Client: My target is superoxide dismutase [Cu-Zn] from Alphaproteobacteria, with this sequence: MFDKFVLALVSIALMTGFARAEERTADVIDNKGKGIGSMEVKQGPHGVVLRVMLRPGALTPGWHGVHLHEVGDCSDIEKFMHSKGHINPANAEHGFLNPKGPHPADLPNVYAYADGSALAEMFIDGVSLSGGKINLLDADGSAVVVHASPDDHMSQPIGGAGARVACAVLK

The starting minibinder is: QYTEEELAAAFEDFGLKAEKDENGKIEYYYVRGPSKDEAEKLTEEEFLEKARKDPDLTDEELELYLQILRESASQ

Co-folded model of the target and the binder:
Amino acid sequence: MFDKFVLALVSIALMTGFARAEERTADVIDNKGKGIGSMEVKQGPHGVVLRVMLRPGALTPGWHGVHLHEVGDCSDIEKFMHSKGHINPANAEHGFLNPKGPHPADLPNVYAYADGSALAEMFIDGVSLSGGKINLLDADGSAVVVHASPDDHMSQPIGGAGARVACAVLK
Amino acid sequence: QYTEEELAAAFEDFGLKAEKDENGKIEYYYVRGPSKDEAEKLTEEEFLEKARKDPDLTDEELELYLQILRESASQ
């Protein structure tokens, strides 16, 4: 009797823990539909840690803008328009270097090496996977979108980052 | 098929914005600079010209967006 109750409580706690998820891993697809690596998101007490792990040949060499998009839908290969716009509930201006910004979707650039691979880790302040004010795992989820060009962290609307070239779904 | 919101967000990536005024008239803007307050108002012809020159936007997407905007403006 007692051992069965203990097992039931542990099972409930594990299920609750998994449902709230301390982390997510998402496959990254490029705008040709090729799997190019993964992203990992871990919940911290004040935001999330995003790790980007892209294989050789994934991106053109150099800096790439990266942003959080409203909807976790990367199914429209080539364009990634189903991810909609940036997460920006306050309608703030773009840019870490902009005194009127940033907005929650603003992220540091990711650097692709000469072979097209990328390995980066960054902290995203003020968002949560769930249970916060701005949640990446809401009913629609969210997407992490990589752009063709660098984000200059200042100019509207997206720092000149250009076309959407890779996409990862957080759900 | 894309919704108005999806197309609007995609065009805004390139600084191309279209909004309905209080009378349902479509207003066109270009925003590429240090502030949203520096938006350049465009005629529809100027908006189309900028959109067609962008290598990442297709004429098909542009035509669909304009169709959806005009249909929602009439309602």

Where does it sit?

Consultant: Its first helix lies across target M81, H82 and K84 and reaches I158 and R164. Binder loops meet the target around N91 to E93, K100 and Q156, while binder D56 and E61 meet target K79. All the structures and binding outcomes here are computed predictions, with no assay behind them.

Client: What does D13N do, in the first helix?

Consultant: It scores far below the starting design, which we keep. D13 forms a salt bridge with target R164 and packs against I158, whereas N13 lies against target K84 and G85. Binder A9, S35 and K36 also lose contacts. Since asparagine is nearly the same size, the missing charge is the likely cause.

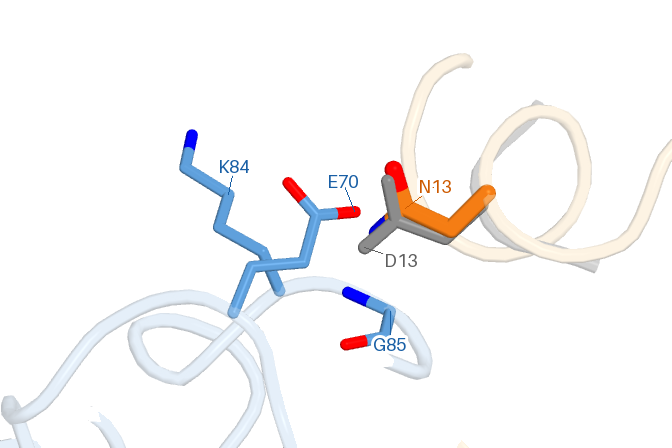
D13N near target E70, K84 and G85, with the old binder laid onto the new pose, the old side chain gray, the new one orange and target residues blue. Dashes in these pictures mark polar contacts in a single prediction; the text follows the consensus of the predictions, so the two can differ.

Client: And E12N, next door?

Consultant: This mutant scores above the start and becomes the best design so far. E12 only grazes target P157, while N12 packs against it. A shorter, neutral side chain may settle more easily against the proline ring.

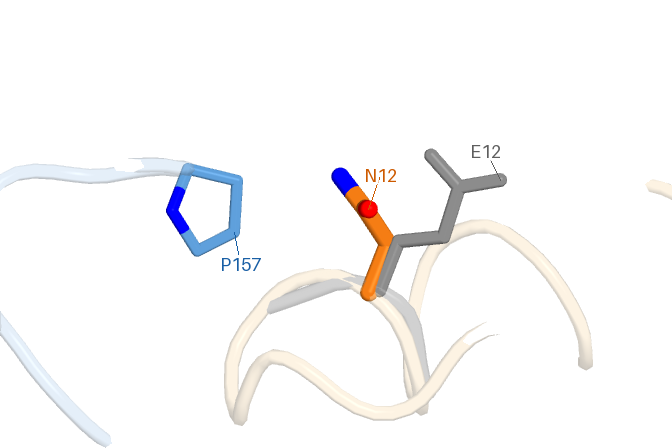
E12N beside target P157.

Client: What about E6D/A9G/P34L?

Consultant: It scores far below the best design so far and is dropped. In the first helix, D6 keeps its hydrogen bond to target H82 and trades packing on K84 for a salt bridge. G9 gives up K84 for a backbone hydrogen bond to target R164. In the loop, P34 rests on target M154, but L34 only skims S155 and Q156. Binder E5, D56 and E61 lose contacts too. Glycine may loosen the helix, though no single replacement can be blamed.

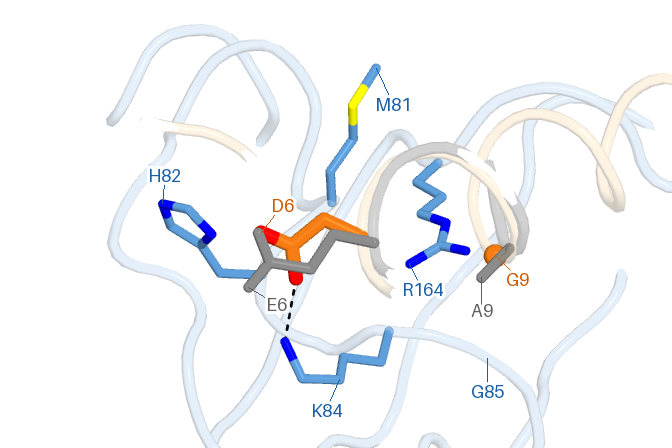
E6D and A9G with target M81, H82, K84, G85 and R164.

Client: How does Y2K/E5F/R32Y fare?

Consultant: It scores far below the best design so far, and without a reliable predicted pose its new contacts are unknown. It removes the Y2 ring from target D76, M81 and H82, and the E5 salt bridge to target K84. Loop residue R32 has little contact to lose. We keep E12N alone.

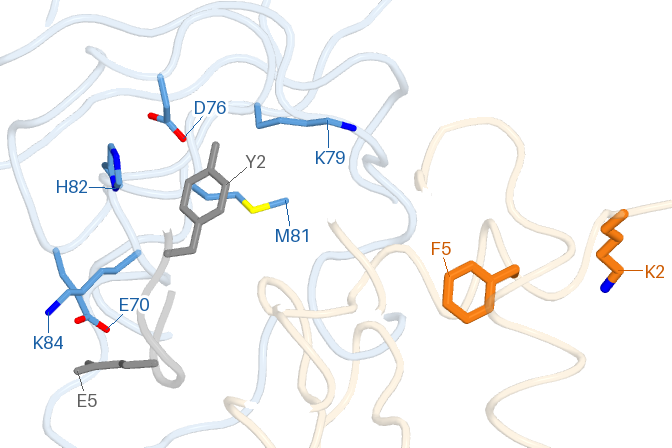
Y2K and E5F laid onto the earlier design's pose, near target D76, M81, H82 and K84.

Client: What happens with A10F in the first helix?

Consultant: The mutant scores above the best design so far, so A10F joins E12N. Alanine reaches only target M81, while phenylalanine covers K79 as well. Binder L7 also gains contact with M81, although binder F14 leaves target G162. The ring probably buries more of the methionine and the lysine's hydrocarbon stem.

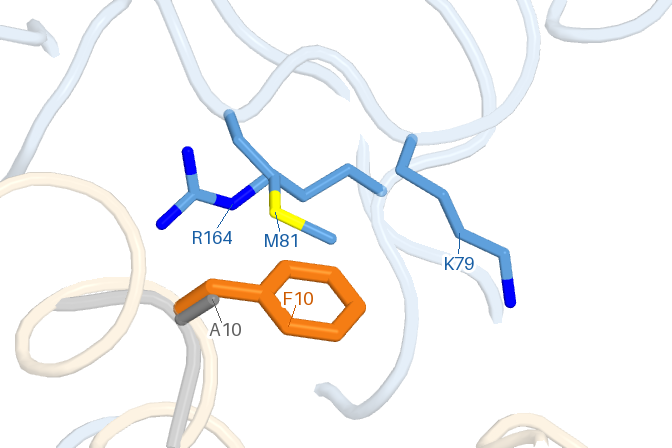
A10F with target K79, M81 and R164.

Client: And R32Q, in the loop?

Consultant: It scores level with the best design so far and is not kept. Arginine brushes target Q156 and G160, and glutamine brushes only Q156, so little seems to be at stake.

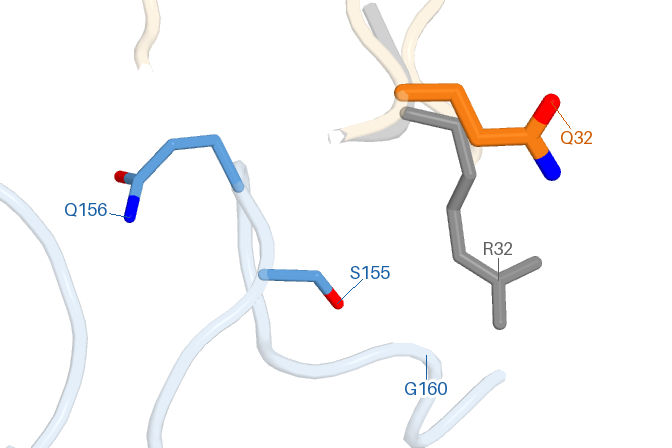
R32Q near target S155, Q156 and G160.

Client: What does E5Q do?

Consultant: It scores neither above nor below the best design so far, so E5 stays. Glutamate pairs with target K84 but also sits near the negative E70 of the target. Glutamine makes no lasting contact, while binder P34 picks up target M154. Losing an attraction and a repulsion together may cancel out.

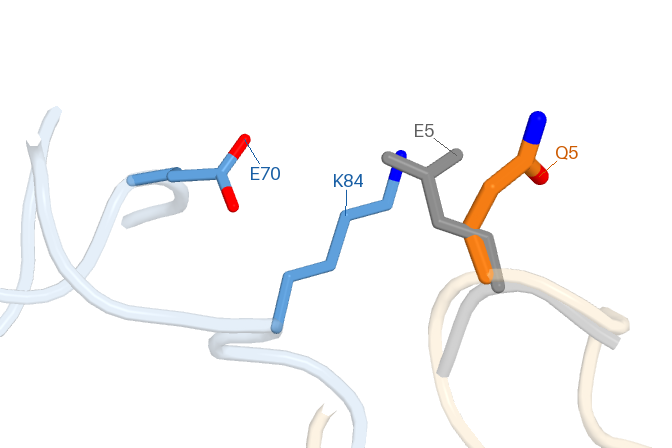
E5Q with target E70 and K84.

Client: What about R32L?

Consultant: This scores about even with the best design so far and is set aside. Leucine loses arginine's faint contacts with target Q156 and G160, and binder F10 gains one with target R164. Position 32 appears not to need its charge.

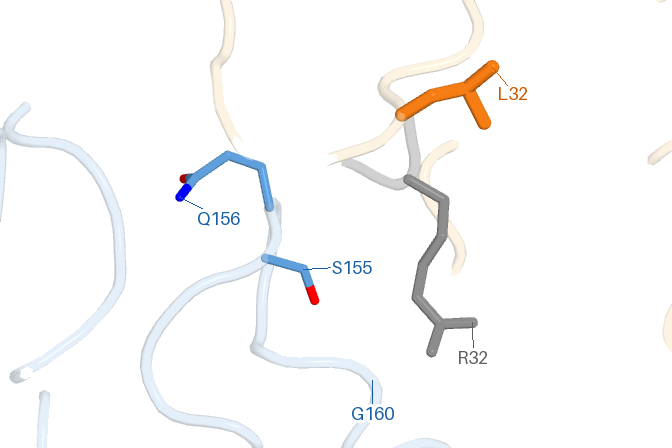
R32L near target S155, Q156 and G160.

Client: How about E4L/V31L/E40K?

Consultant: That mutant scores above the best design so far, and all three replacements carry forward. In the loop, V31 packs on target Q156, whereas the longer L31 packs on P157, a plausible nonpolar match. Position 4 in the first helix and position 40 in a loop have no steady target contact before or after. They do make the binder less negative, so the gain cannot be assigned to L31 alone.

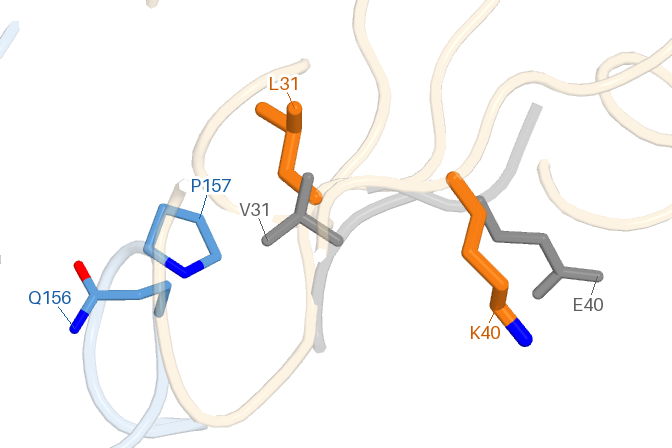
V31L and E40K, shown with target Q156 and P157.

Client: And E5A/R32H/E61D?

Consultant: Together they score on a par with the best design so far, and none is kept. A5 loses the salt bridge to target K84 and escapes the repulsion from E70. H32 packs on target P157, which arginine only grazes. In the third helix, D61 keeps the salt bridge to target K79 but no longer packs on K79 or M81. Gains and losses could be offsetting each other.

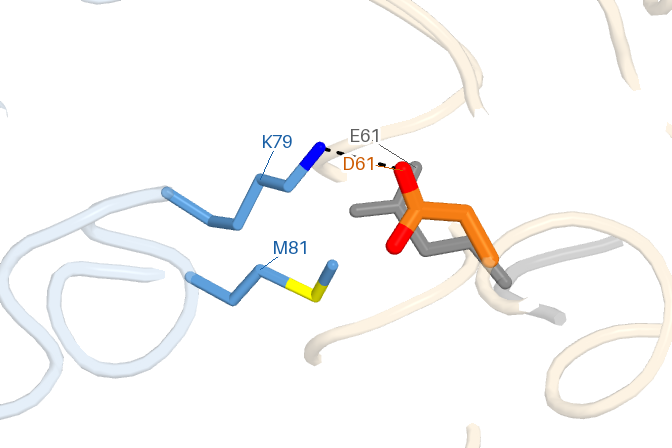
E61D with target K79 and M81.

Client: What does Y2F do at the N-terminus?

Consultant: It scores much the same as the best design so far, so tyrosine stays. Phenylalanine loses the hydrogen bond to target D76 but still lies against D76, M81 and H82. That suggests the hydroxyl adds little to what the ring provides.

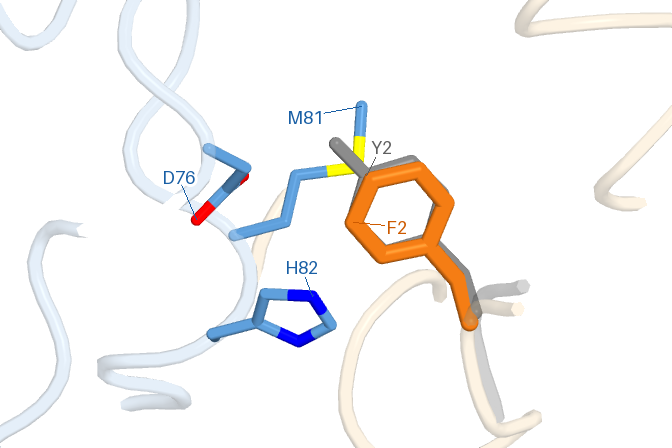
Y2F with target D76, M81 and H82.

Client: And G15T, just past the first helix?

Consultant: The mutant scores level with the best design so far and is not adopted. Threonine packs on target P157, which glycine hardly reaches. The contacts don't explain why that brings no gain.

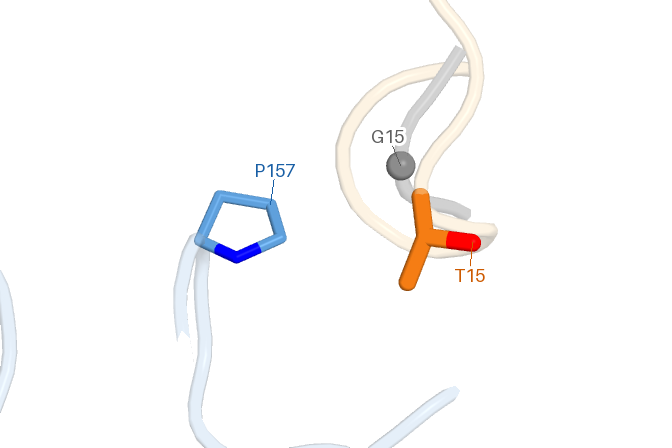
G15T beside target P157.

Client: How does K36R fare in the loop?

Consultant: It scores about equal to the best design so far, which keeps its lysine. Both side chains hydrogen-bond to target N91 and the backbone of N91 and A92, and the backbone bond to E93 persists. Arginine adds packing on N91, and binder L31 gains target Q156. Either long, positive hydrogen-bond donor seems to suit this loop.

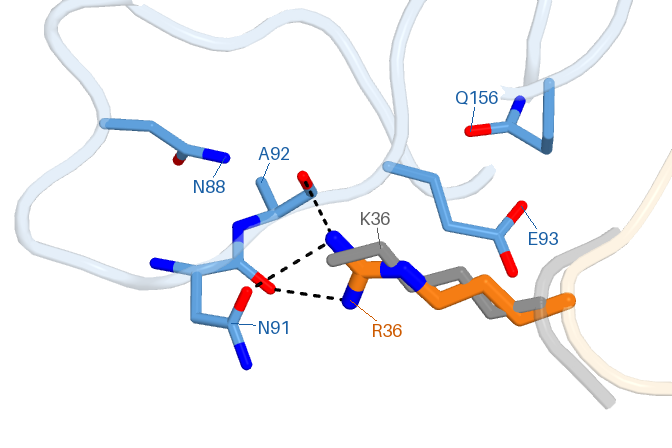
K36R with target N88, N91, A92, E93 and Q156.

Client: What about D13S/G33Y/D56V?

Consultant: It scores far below the best design so far and is discarded. No dependable pose emerges, so only the old contacts are known. D13 pairs with target R164. In the loops, G33 makes a backbone hydrogen bond with target Q156, and D56 makes one with target K79 while packing on A163. Losing the charge at 13 fits the D13N result, but the other replacements may also disturb their loops.

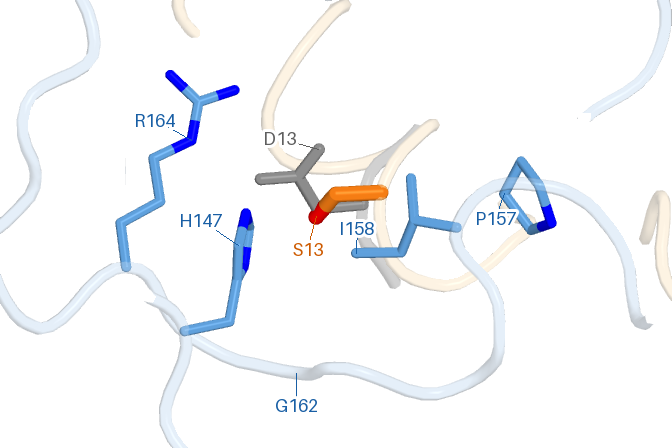
D13S laid onto the earlier design's pose, near target H147, P157, I158, G162 and R164.

Client: And F10Y?

Consultant: It scores no higher or lower than the best design so far, so F10 remains. Tyrosine keeps the packing on target K79 and M81 and adds R164. The shared aromatic ring is probably what counts.

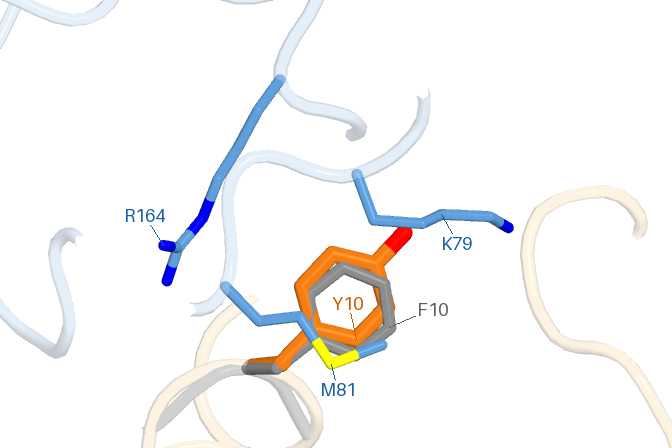
F10Y with target K79, M81 and R164.

Client: Which design is best overall?

Consultant: The one carrying E4L/A10F/E12N/V31L/E40K, which scores far above the start and has a confidently predicted interface. Its sequence is: QYTLEELAAFFNDFGLKAEKDENGKIEYYYLRGPSKDEAKKLTEEEFLEKARKDPDLTDEELELYLQILRESASQ

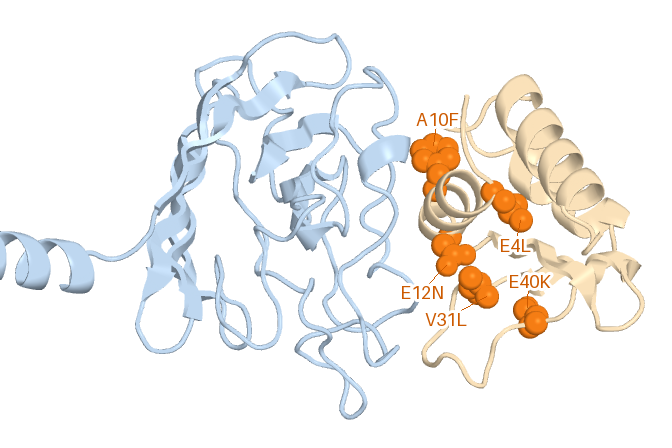
The final complex, with the target pale blue, the binder pale orange and side chains that differ from the start as orange spheres.

Client: So what does this target want from a binder?

Consultant: The predictions favor aspartate at binder position 13, facing target R164, and an aromatic ring at 10, over target K79 and M81. They favor asparagine over glutamate at 12 and accept either tyrosine or phenylalanine at 2, against target D76, M81 and H82. Lysine or arginine suits 36, beside target N91 to E93. Leucine at 31, on target P157, is favored only as part of a group.

The modelled interface also uses binder E6 at target H82, D37 at K100, E61 at K79, and the backbones of binder G33 and D56, though none is tested alone. Positions 5 and 32 look tolerant, and extra contact does not always help.

The clearest thing to avoid is removing the charge at 13. Lysine at 2, glycine at 9, tyrosine at 33 and valine at 56 also call for caution, although each appears only alongside other replacements in a mutant predicted to bind far worse.